# Nanobody mutants against an actinomycete ABM domain protein

The surface covered by this nanobody was a largely helical face, bordered by loops, on an ABM domain-containing protein from Actinomycetota. All structures and binding changes described here came from a computer model's assessment of predicted interfaces, and none was measured.

Target sequence: MFMDKVTTTRDAAEDVWRESRLLDDPPDSLLALLSWEEDGQVTTVSVWESAADRGQVAADRMLPLFERGVLGERHGSPHPVETVRIYLRP

Starting nanobody: QVQLQESGGGLVQPGGSLRLSCAASGDVSSIDVLGWYRQSPGKQRELVATITDGGGTNHVYSVKGRFTISRENAKNAWYLQMNSLKPEDTGVYYCHAFFWDNGHSWGQGTQVTVSS

A model of the two together, with the target as the first chain:
Amino acid sequence: MFMDKVTTTRDAAEDVWRESRLLDDPPDSLLALLSWEEDGQVTTVSVWESAADRGQVAADRMLPLFERGVLGERHGSPHPVETVRIYLRP
Amino acid sequence: QVQLQESGGGLVQPGGSLRLSCAASGDVSSIDVLGWYRQSPGKQRELVATITDGGGTNHVYSVKGRFTISRENAKNAWYLQMNSLKPEDTGVYYCHAFFWDNGHSWGQGTQVTVSS
């Protein structure tokens, strides 16, 4: 499993979810997505079957949004976090 | 933060070949998609090819069969082999690293000129 974390504005996170269709049509490799807001920022933790699967979804869904100019300018390189323990119900 | 440096550009005759190289340094483990773009004079920068960690590649139609993107994980480098070059391939070629939430790193560019 591969887990990453990113913190953005709420608008940035919602744009990504809506345009990438990650929640409406989740790829099989996306095992979990957790997101919460505090102090006006949204933190999202995503769990993937592998880093390679996440990279493929980035190529298939995220890069085309950049090419079309759909996503606004935003910072953020989600970064891997060391996983101590995760349990996902089968 | 990722720094990218291209090399391998130059002047070549139509039908010739060049190999572009991109070396990455810094936090390279965070890169999601590696790629090459090009910009011809008076035009917008356009995607040429991409490669992912899993080795999946994509090439735009105009270069398919002539250009091949590849990577060398041990060196944090990726390459664009350009064969059967045409005058319309002339432009500045940029290596590119894409990060999930619309993060980008760009090299400085290397000139490719295809002229008889």

Numbering runs sequentially along each chain, without an antibody scheme. In the starting model, CDR1 Asp32 formed a salt bridge with target Arg54, and Val33 rested on target Ala58 and Ala59. CDR2 Thr52 hydrogen-bonded to target Gln56, as framework Tyr37 did to target Glu67. In CDR3, Phe98 lay against target Met62 and Leu63, and Trp100 sat among target Leu22, Trp48, Arg54, Val57, Ala58, Met62 and Pro78.

Each mutant was built on and compared with the current lead, initially the starting nanobody.

## 1. Val28Thr/Asp101Gly/Asn102Tyr

Val28Thr/Asp101Gly/Asn102Tyr seemed to enhance predicted affinity, and the mutant became the current lead. In CDR3, Gly101 gave up aspartate's contact with target Pro78 for backbone hydrogen bonds with target His75 and Gly76. Asn102 had bonded to the backbone of target Gly72, whereas Tyr102 bonded to that of Gly76 and lay against Gly76 and Pro78. Binder His96 also reached target Phe66, although the Thr52 hydrogen bond and Trp100's contact with target Pro78 disappeared.

Glycine's flexibility may have let CDR3 settle along the target loop, but no mutation was tested alone. CDR1 position 28 made no stable contact in either form.

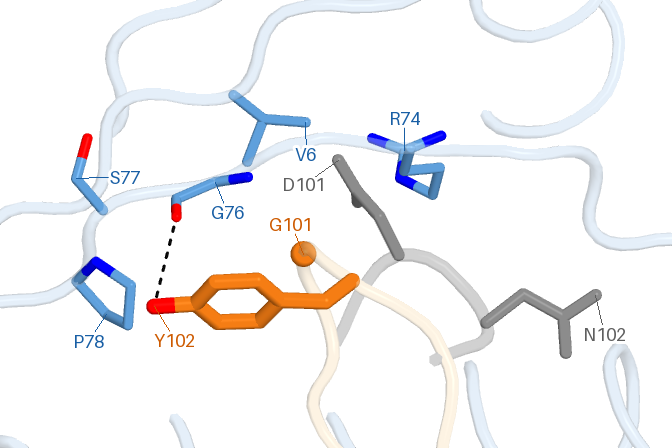
Asn102Tyr and Asp101Gly near target Arg74, Gly76 and Pro78, with the old binder laid onto the new pose, old side chains gray, new ones orange and target residues blue. The close-ups each come from a single predicted structure, whose polar contacts are dashed; only those that persist from model to model count as bonds in the text.

## 2. Asp53Asn

In the computational screen, Asp53Asn was predicted to strengthen binding, and it joined the current lead. CDR2 Asp53 had only grazed target Ala51 and Ala52, while Asn53 hydrogen-bonded to the Ala51 backbone. The likely reason was that an amide can donate a hydrogen bond to a backbone carbonyl, which a charged carboxylate cannot.

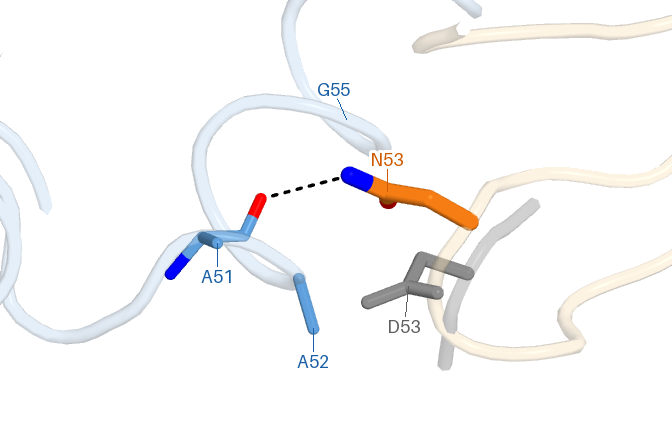
Asp53Asn beside target Ala51, Ala52 and Gly55.

## 3. Asn53Leu/Trp100Met/Gly103Trp

For Asn53Leu/Trp100Met/Gly103Trp, the modelled consequence for complex formation was a loss. Leu53 touched target Ala51 without the hydrogen bond. Met100 kept target Trp48, Ala58 and Met62 but no longer reached Leu22, Arg54 or Val57, suggesting that a slim chain underfilled the indole's site. Trp103 gained target Gly76, while Thr52 slipped off target Gly55.

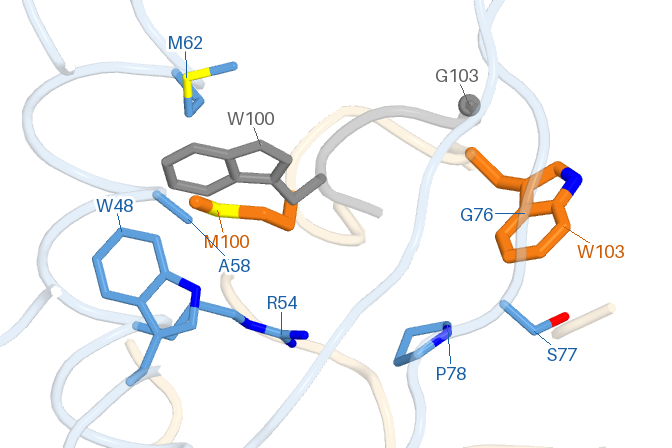
Trp100Met and Gly103Trp with target Trp48, Ala58, Met62 and Gly76.

## 4. Val33Thr

Val33Thr appeared to diminish computed affinity. CDR1 Val33 had sat against target Ala58 and Ala59, but threonine only brushed target Gly55, Ala59 and Leu63. Framework Leu47 also lost contact with target Glu67. Because valine and threonine are similar in shape, the result suggested that a hydroxyl was a poor substitute for a methyl on this nonpolar patch.

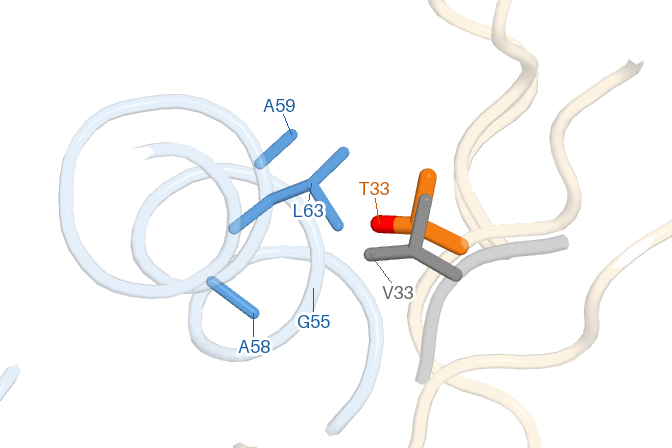
Val33Thr facing target Ala58, Ala59 and Leu63.

## 5. Asp32Trp/Asn53Tyr

Asp32Trp/Asn53Tyr was predicted to weaken binding greatly. The model could not place this mutant with confidence, so its contacts could not be interpreted. The mutations removed the side chains that bonded to target Arg54 and Ala51 and put bulky rings at both sites, and either could have mattered.

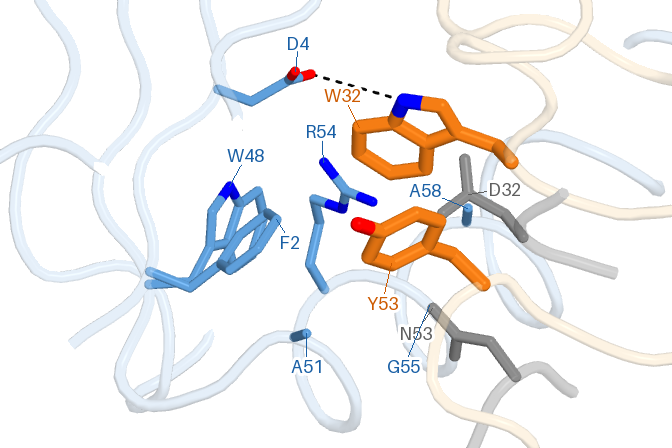
Asp32Trp and Asn53Tyr with target Trp48, Ala51 and Arg54.

## 6. Asp32Asn/Tyr102Trp

With Asp32Asn/Tyr102Trp, the expected effect on complex formation was unfavorable. Asn32 reduced the salt bridge with target Arg54 to a neutral hydrogen bond. Tyr102, which in the current lead only skimmed target Arg74 to Gly76 and Pro78, gave way to a tryptophan lying against target Val6, Thr8, Ala12 and Val16. The lost charge, the relocated ring or both may have been responsible.

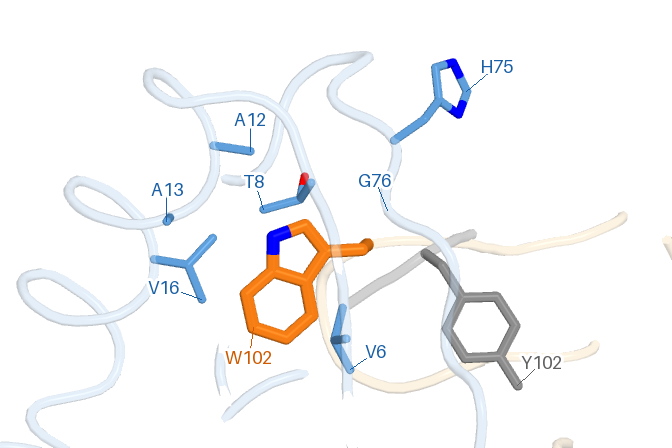
Tyr102Trp with target Val6, Thr8, Ala12 and Val16.

## 7. Asn53Gly

Asn53Gly seemed to lower predicted affinity. Glycine made no lasting contact with the target, and the hydrogen bond to the target Ala51 backbone vanished. This single mutation suggested that the asparagine made a contribution of its own, beyond removing aspartate's charge.

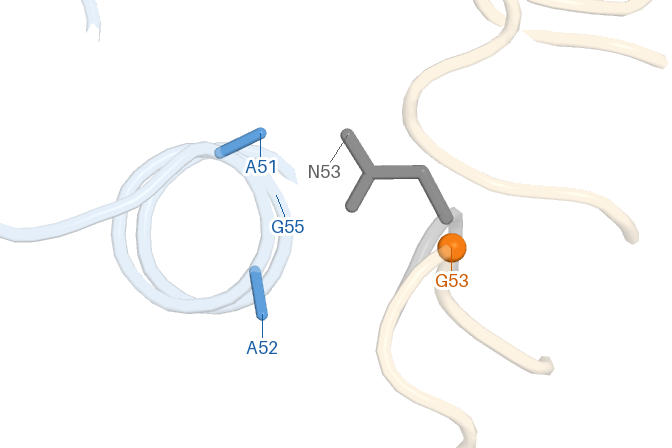
Asn53Gly next to target Ala51, Ala52 and Gly55.

## 8. Val33Ile/Asn53Leu/Gly103Arg

The screen predicted weaker binding for Val33Ile/Asn53Leu/Gly103Arg. Ile33 kept valine's contacts and added target Leu63, while Leu53 traded the hydrogen bond for contact with target Phe2 and Ala51. Arg103 stayed at the fringe of the target loop. Binder Ser30 bonded to the target Pro78 backbone, and Asp32 left target Ala58. The added packing may not have repaid the loss of Asn53, though isoleucine was never tested alone.

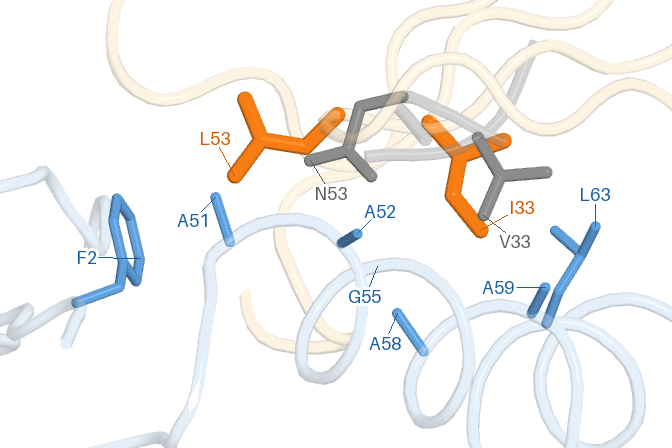
Val33Ile and Asn53Leu with target Phe2, Ala51, Ala58, Ala59 and Leu63.

## 9. Asp32Leu/Gly101Ser

The computed consequence of Asp32Leu/Gly101Ser was a loss in binding. Leu32 lay against target Arg54, Gly55 and Ala58 but could not pair with the arginine's charge. Ser101 lacked even glycine's faint contact with target Arg74. Binder Phe98 gained target Ala58 and Tyr102 gained target Arg74. As in mutant 6, the missing salt bridge was a plausible but unisolated cause.

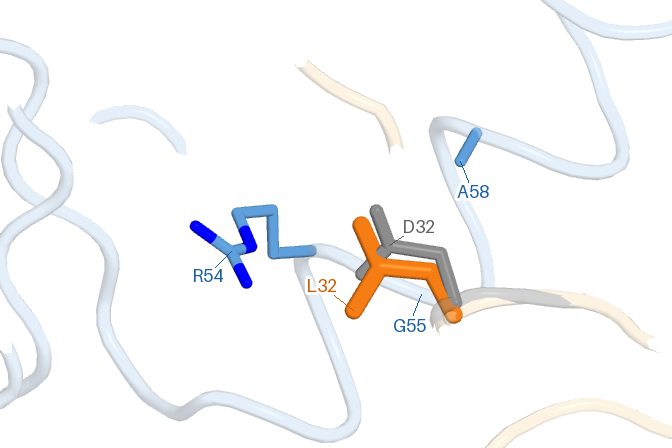
Asp32Leu against target Arg54, Gly55 and Ala58.

## 10. Thr52Ile/His104Leu

Thr52Ile/His104Leu appeared to cut modelled affinity sharply. Ile52 extended threonine's contact with target Gly55 to Gln56 and Ala59, but neighboring Asn53 lost its hydrogen bond. CDR3 His104 had rested on target Phe66, whereas leucine found no stable partner. Binder Leu47 also left target Glu67. The larger residue at 52 may have displaced CDR2, compounding the loss at 104.

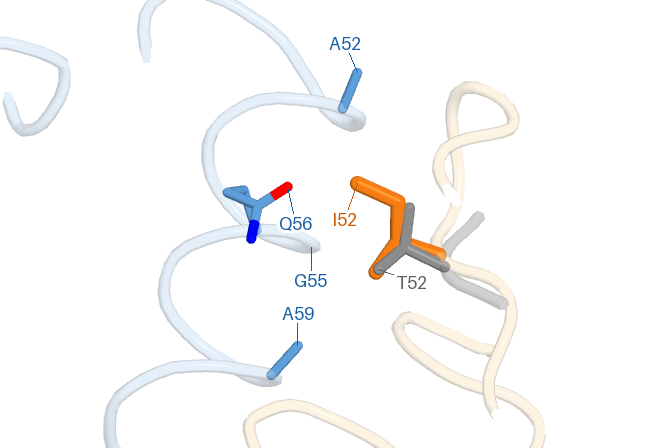
Thr52Ile alongside target Gly55, Gln56 and Ala59.

## 11. Val33Pro/Tyr102His

In the screen, Val33Pro/Tyr102His was predicted to bind far more weakly, and no reliable binding arrangement emerged. Proline restricts the backbone and could have distorted CDR1 where it met target Ala58 and Ala59. Histidine also offered the target loop a smaller, more polar ring. Their effects could not be separated.

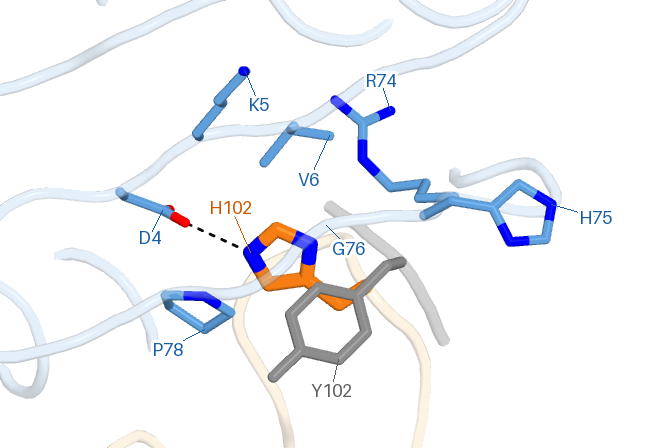
Tyr102His with target Arg74, His75, Gly76 and Pro78.

## 12. Asn53Phe/Trp100Ile

For Asn53Phe/Trp100Ile, the predicted effect on complex formation was a large loss. The mutant's placement was too uncertain to yield contacts. Phenylalanine lacked the amide that bonded to target Ala51, and isoleucine was probably too small to span the tryptophan's site. As in mutant 3, both positions changed together, so neither could be singled out.

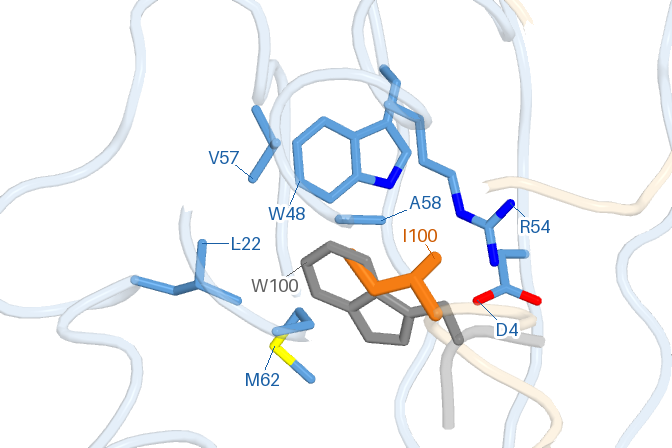
Trp100Ile with target Leu22, Trp48, Val57 and Met62.

## 13. Val33Tyr/Phe98Leu

Val33Tyr/Phe98Leu seemed to reduce computed affinity severely, again without a trustworthy pose. Tyrosine may have been too large for valine's place against the target helix. Leucine also removed the CDR3 ring that had covered target Met62, Leu63 and Phe66.

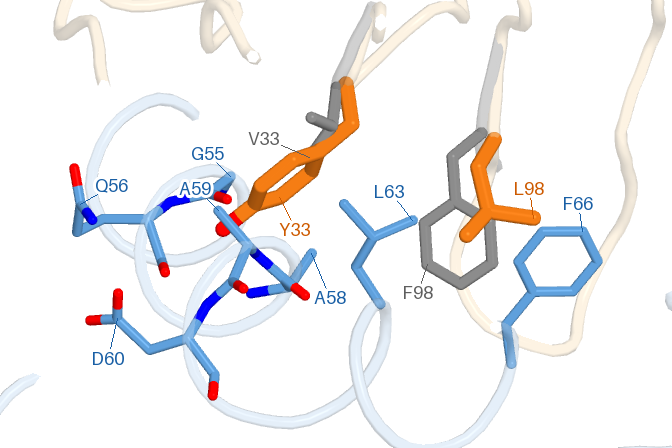
Val33Tyr and Phe98Leu near target Ala58, Ala59, Leu63 and Phe66, with the mutant laid onto the earlier design's pose.

## 14. Thr52Pro/Tyr102Val

Thr52Pro/Tyr102Val was predicted to weaken binding. Pro52 contacted target Gln56 instead of Gly55, and the backbone of binder Thr57 bonded to that glutamine. Val102 lay against target Gly76. However, Asn53 lost its hydrogen bond and His96 left target Phe66. As with isoleucine, a change at 52 coincided with disruption next door, suggesting that threonine helped position Asn53.

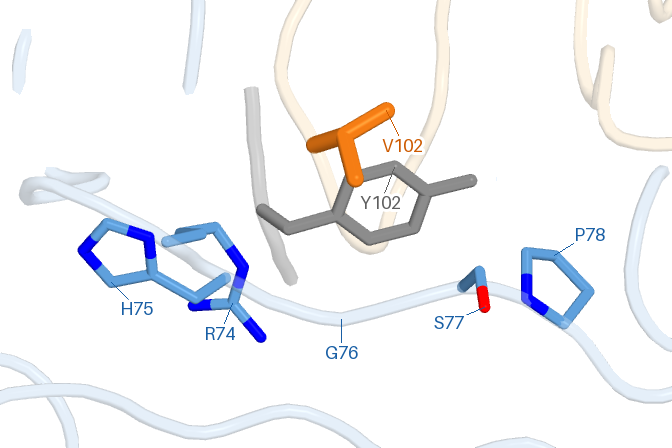
Tyr102Val beside the target loop from Arg74 to Pro78.

## 15. Gly54Leu/Gly56Ser/His104Tyr

Gly54Leu/Gly56Ser/His104Tyr carried a modelled cost for complex formation. In CDR2, Leu54 settled on target Ala52 and Ser56 grazed target Gln56. Tyr104 kept histidine's contact with target Phe66, while Phe98 gained target Leu71 and Tyr102 gained target Ser77. Yet Thr52 left target Gly55 and the Asn53 hydrogen bond broke. The glycines may have allowed the loop shape that supported those contacts.

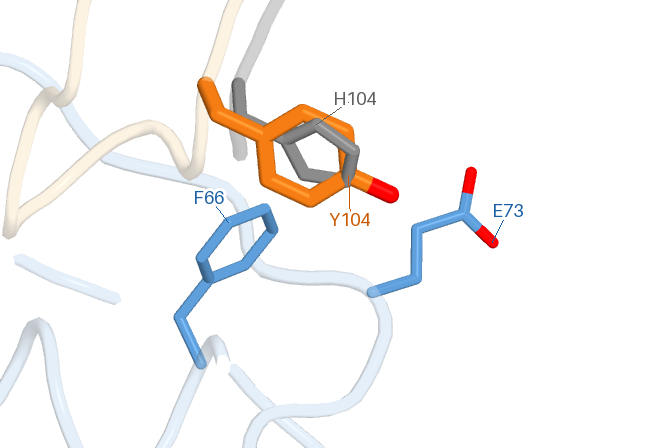
His104Tyr with target Phe66 and Glu73.

## 16. Phe99Ile/His104Thr

Phe99Ile/His104Thr seemed to enhance predicted affinity greatly, and the mutant became the current lead. Phe99 had made no stable contact, whereas the Ile99 backbone hydrogen-bonded to target His75. Thr104 retained target Phe66 and bonded to target Glu73, including a backbone-to-backbone link. Phe98 spread onto target Leu71 and His75, and the Trp100 backbone bonded to target Arg54. Asp32 lost target Ala58 and Leu47 lost target Glu67.

Both new residues are beta-branched and favor an extended backbone, which may have aligned CDR3 with the target loop. Threonine also offered a small polar side chain, unlike leucine or tyrosine. Neither mutation was tested separately.

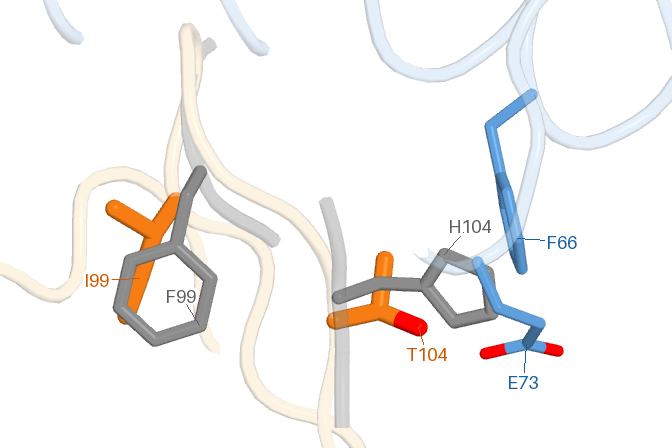
His104Thr and Phe99Ile, shown with target Phe66 and Glu73.

## 17. Phe98Met/Gly101Arg/Gly103Lys

The screen predicted much weaker binding for Phe98Met/Gly101Arg/Gly103Lys. Met98 kept target Met62, Leu63 and Phe66 but lost Ala58, Leu71 and His75. Gly101 had made backbone bonds with target His75 and Ser77, whereas Arg101 bonded to target Arg74 through its backbone and reached target Val16, Thr44 and Met62. Lys103 only brushed target Arg74.

Binder Asp32 gained some packing, but the Ile99 and Trp100 backbone bonds disappeared, as did Thr52's contact with target Gln56. Losing the ring and filling the glycine positions plausibly pulled CDR3 out of register.

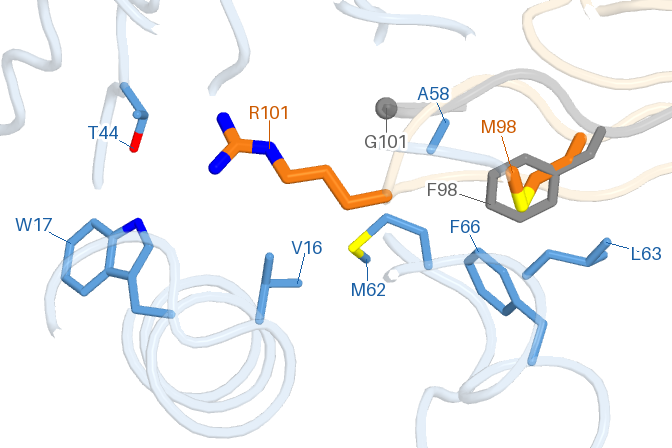
Phe98Met and Gly101Arg with target Val16, Thr44, Met62, Leu63 and Phe66.

## 18. Tyr102Leu

For Tyr102Leu, the computed consequence for complex formation was a large loss. Tyr102 had lain against target Arg74 and Pro78 while its backbone bonded with His75 and Gly76. Leucine only rested on the latter pair. Binder Gly101 took up backbone bonds with them and Asp32 regained target Ala58, but Phe98 left target His75 and the Ile99 and Trp100 backbone bonds broke. This single mutation suggested that the tyrosine held much of CDR3 in place.

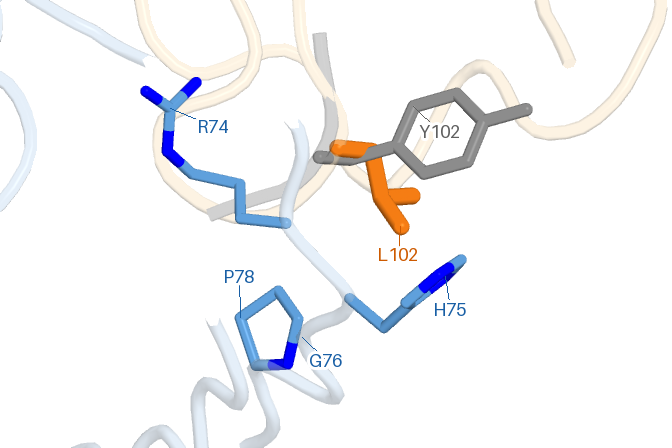
Tyr102Leu against target Arg74, His75, Gly76 and Pro78.

## The resulting design

Mutant 16 was the best overall, with a confidently modelled interface and far stronger predicted binding than the starting nanobody. It carried Val28Thr/Asp53Asn/Phe99Ile/Asp101Gly/Asn102Tyr/His104Thr.

Final nanobody: QVQLQESGGGLVQPGGSLRLSCAASGDTSSIDVLGWYRQSPGKQRELVATITNGGGTNHVYSVKGRFTISRENAKNAWYLQMNSLKPEDTGVYYCHAFIWGYGTSWGQGTQVTVSS

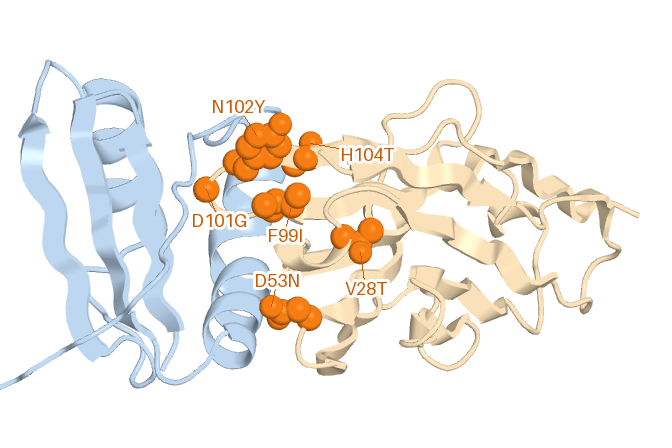
The whole final complex, with the target pale blue, the binder pale orange and side chains that differ from the start as orange spheres.

## What this target wants from a binder

Along the target's helical face, the predictions favored large aromatics at binder positions 98 and 100. Phe98 covered target Met62, Leu63 and Phe66, and Trp100 filled the site around target Leu22, Trp48 and Val57. They also favored a compact nonpolar Val33 over the target alanines, an acidic Asp32 opposite target Arg54, and Asn53 bonding to the target Ala51 backbone.

Along the target loop from Glu73 to Pro78, they favored a CDR3 able to make backbone hydrogen bonds, with beta-branched Ile99 and Thr104, flexible Gly101 and aromatic Tyr102. Single mutations supported Val33, Asn53 and Tyr102, while the other preferences rested on combined changes.

The predictions disfavored shrinking the aromatics, neutralizing Asp32, making position 33 polar or bulky, and replacing Thr52 or the glycines tested in CDR2 and CDR3. Extra packing generally failed to improve modelled binding when it came at the expense of a salt bridge or a bond to the target backbone.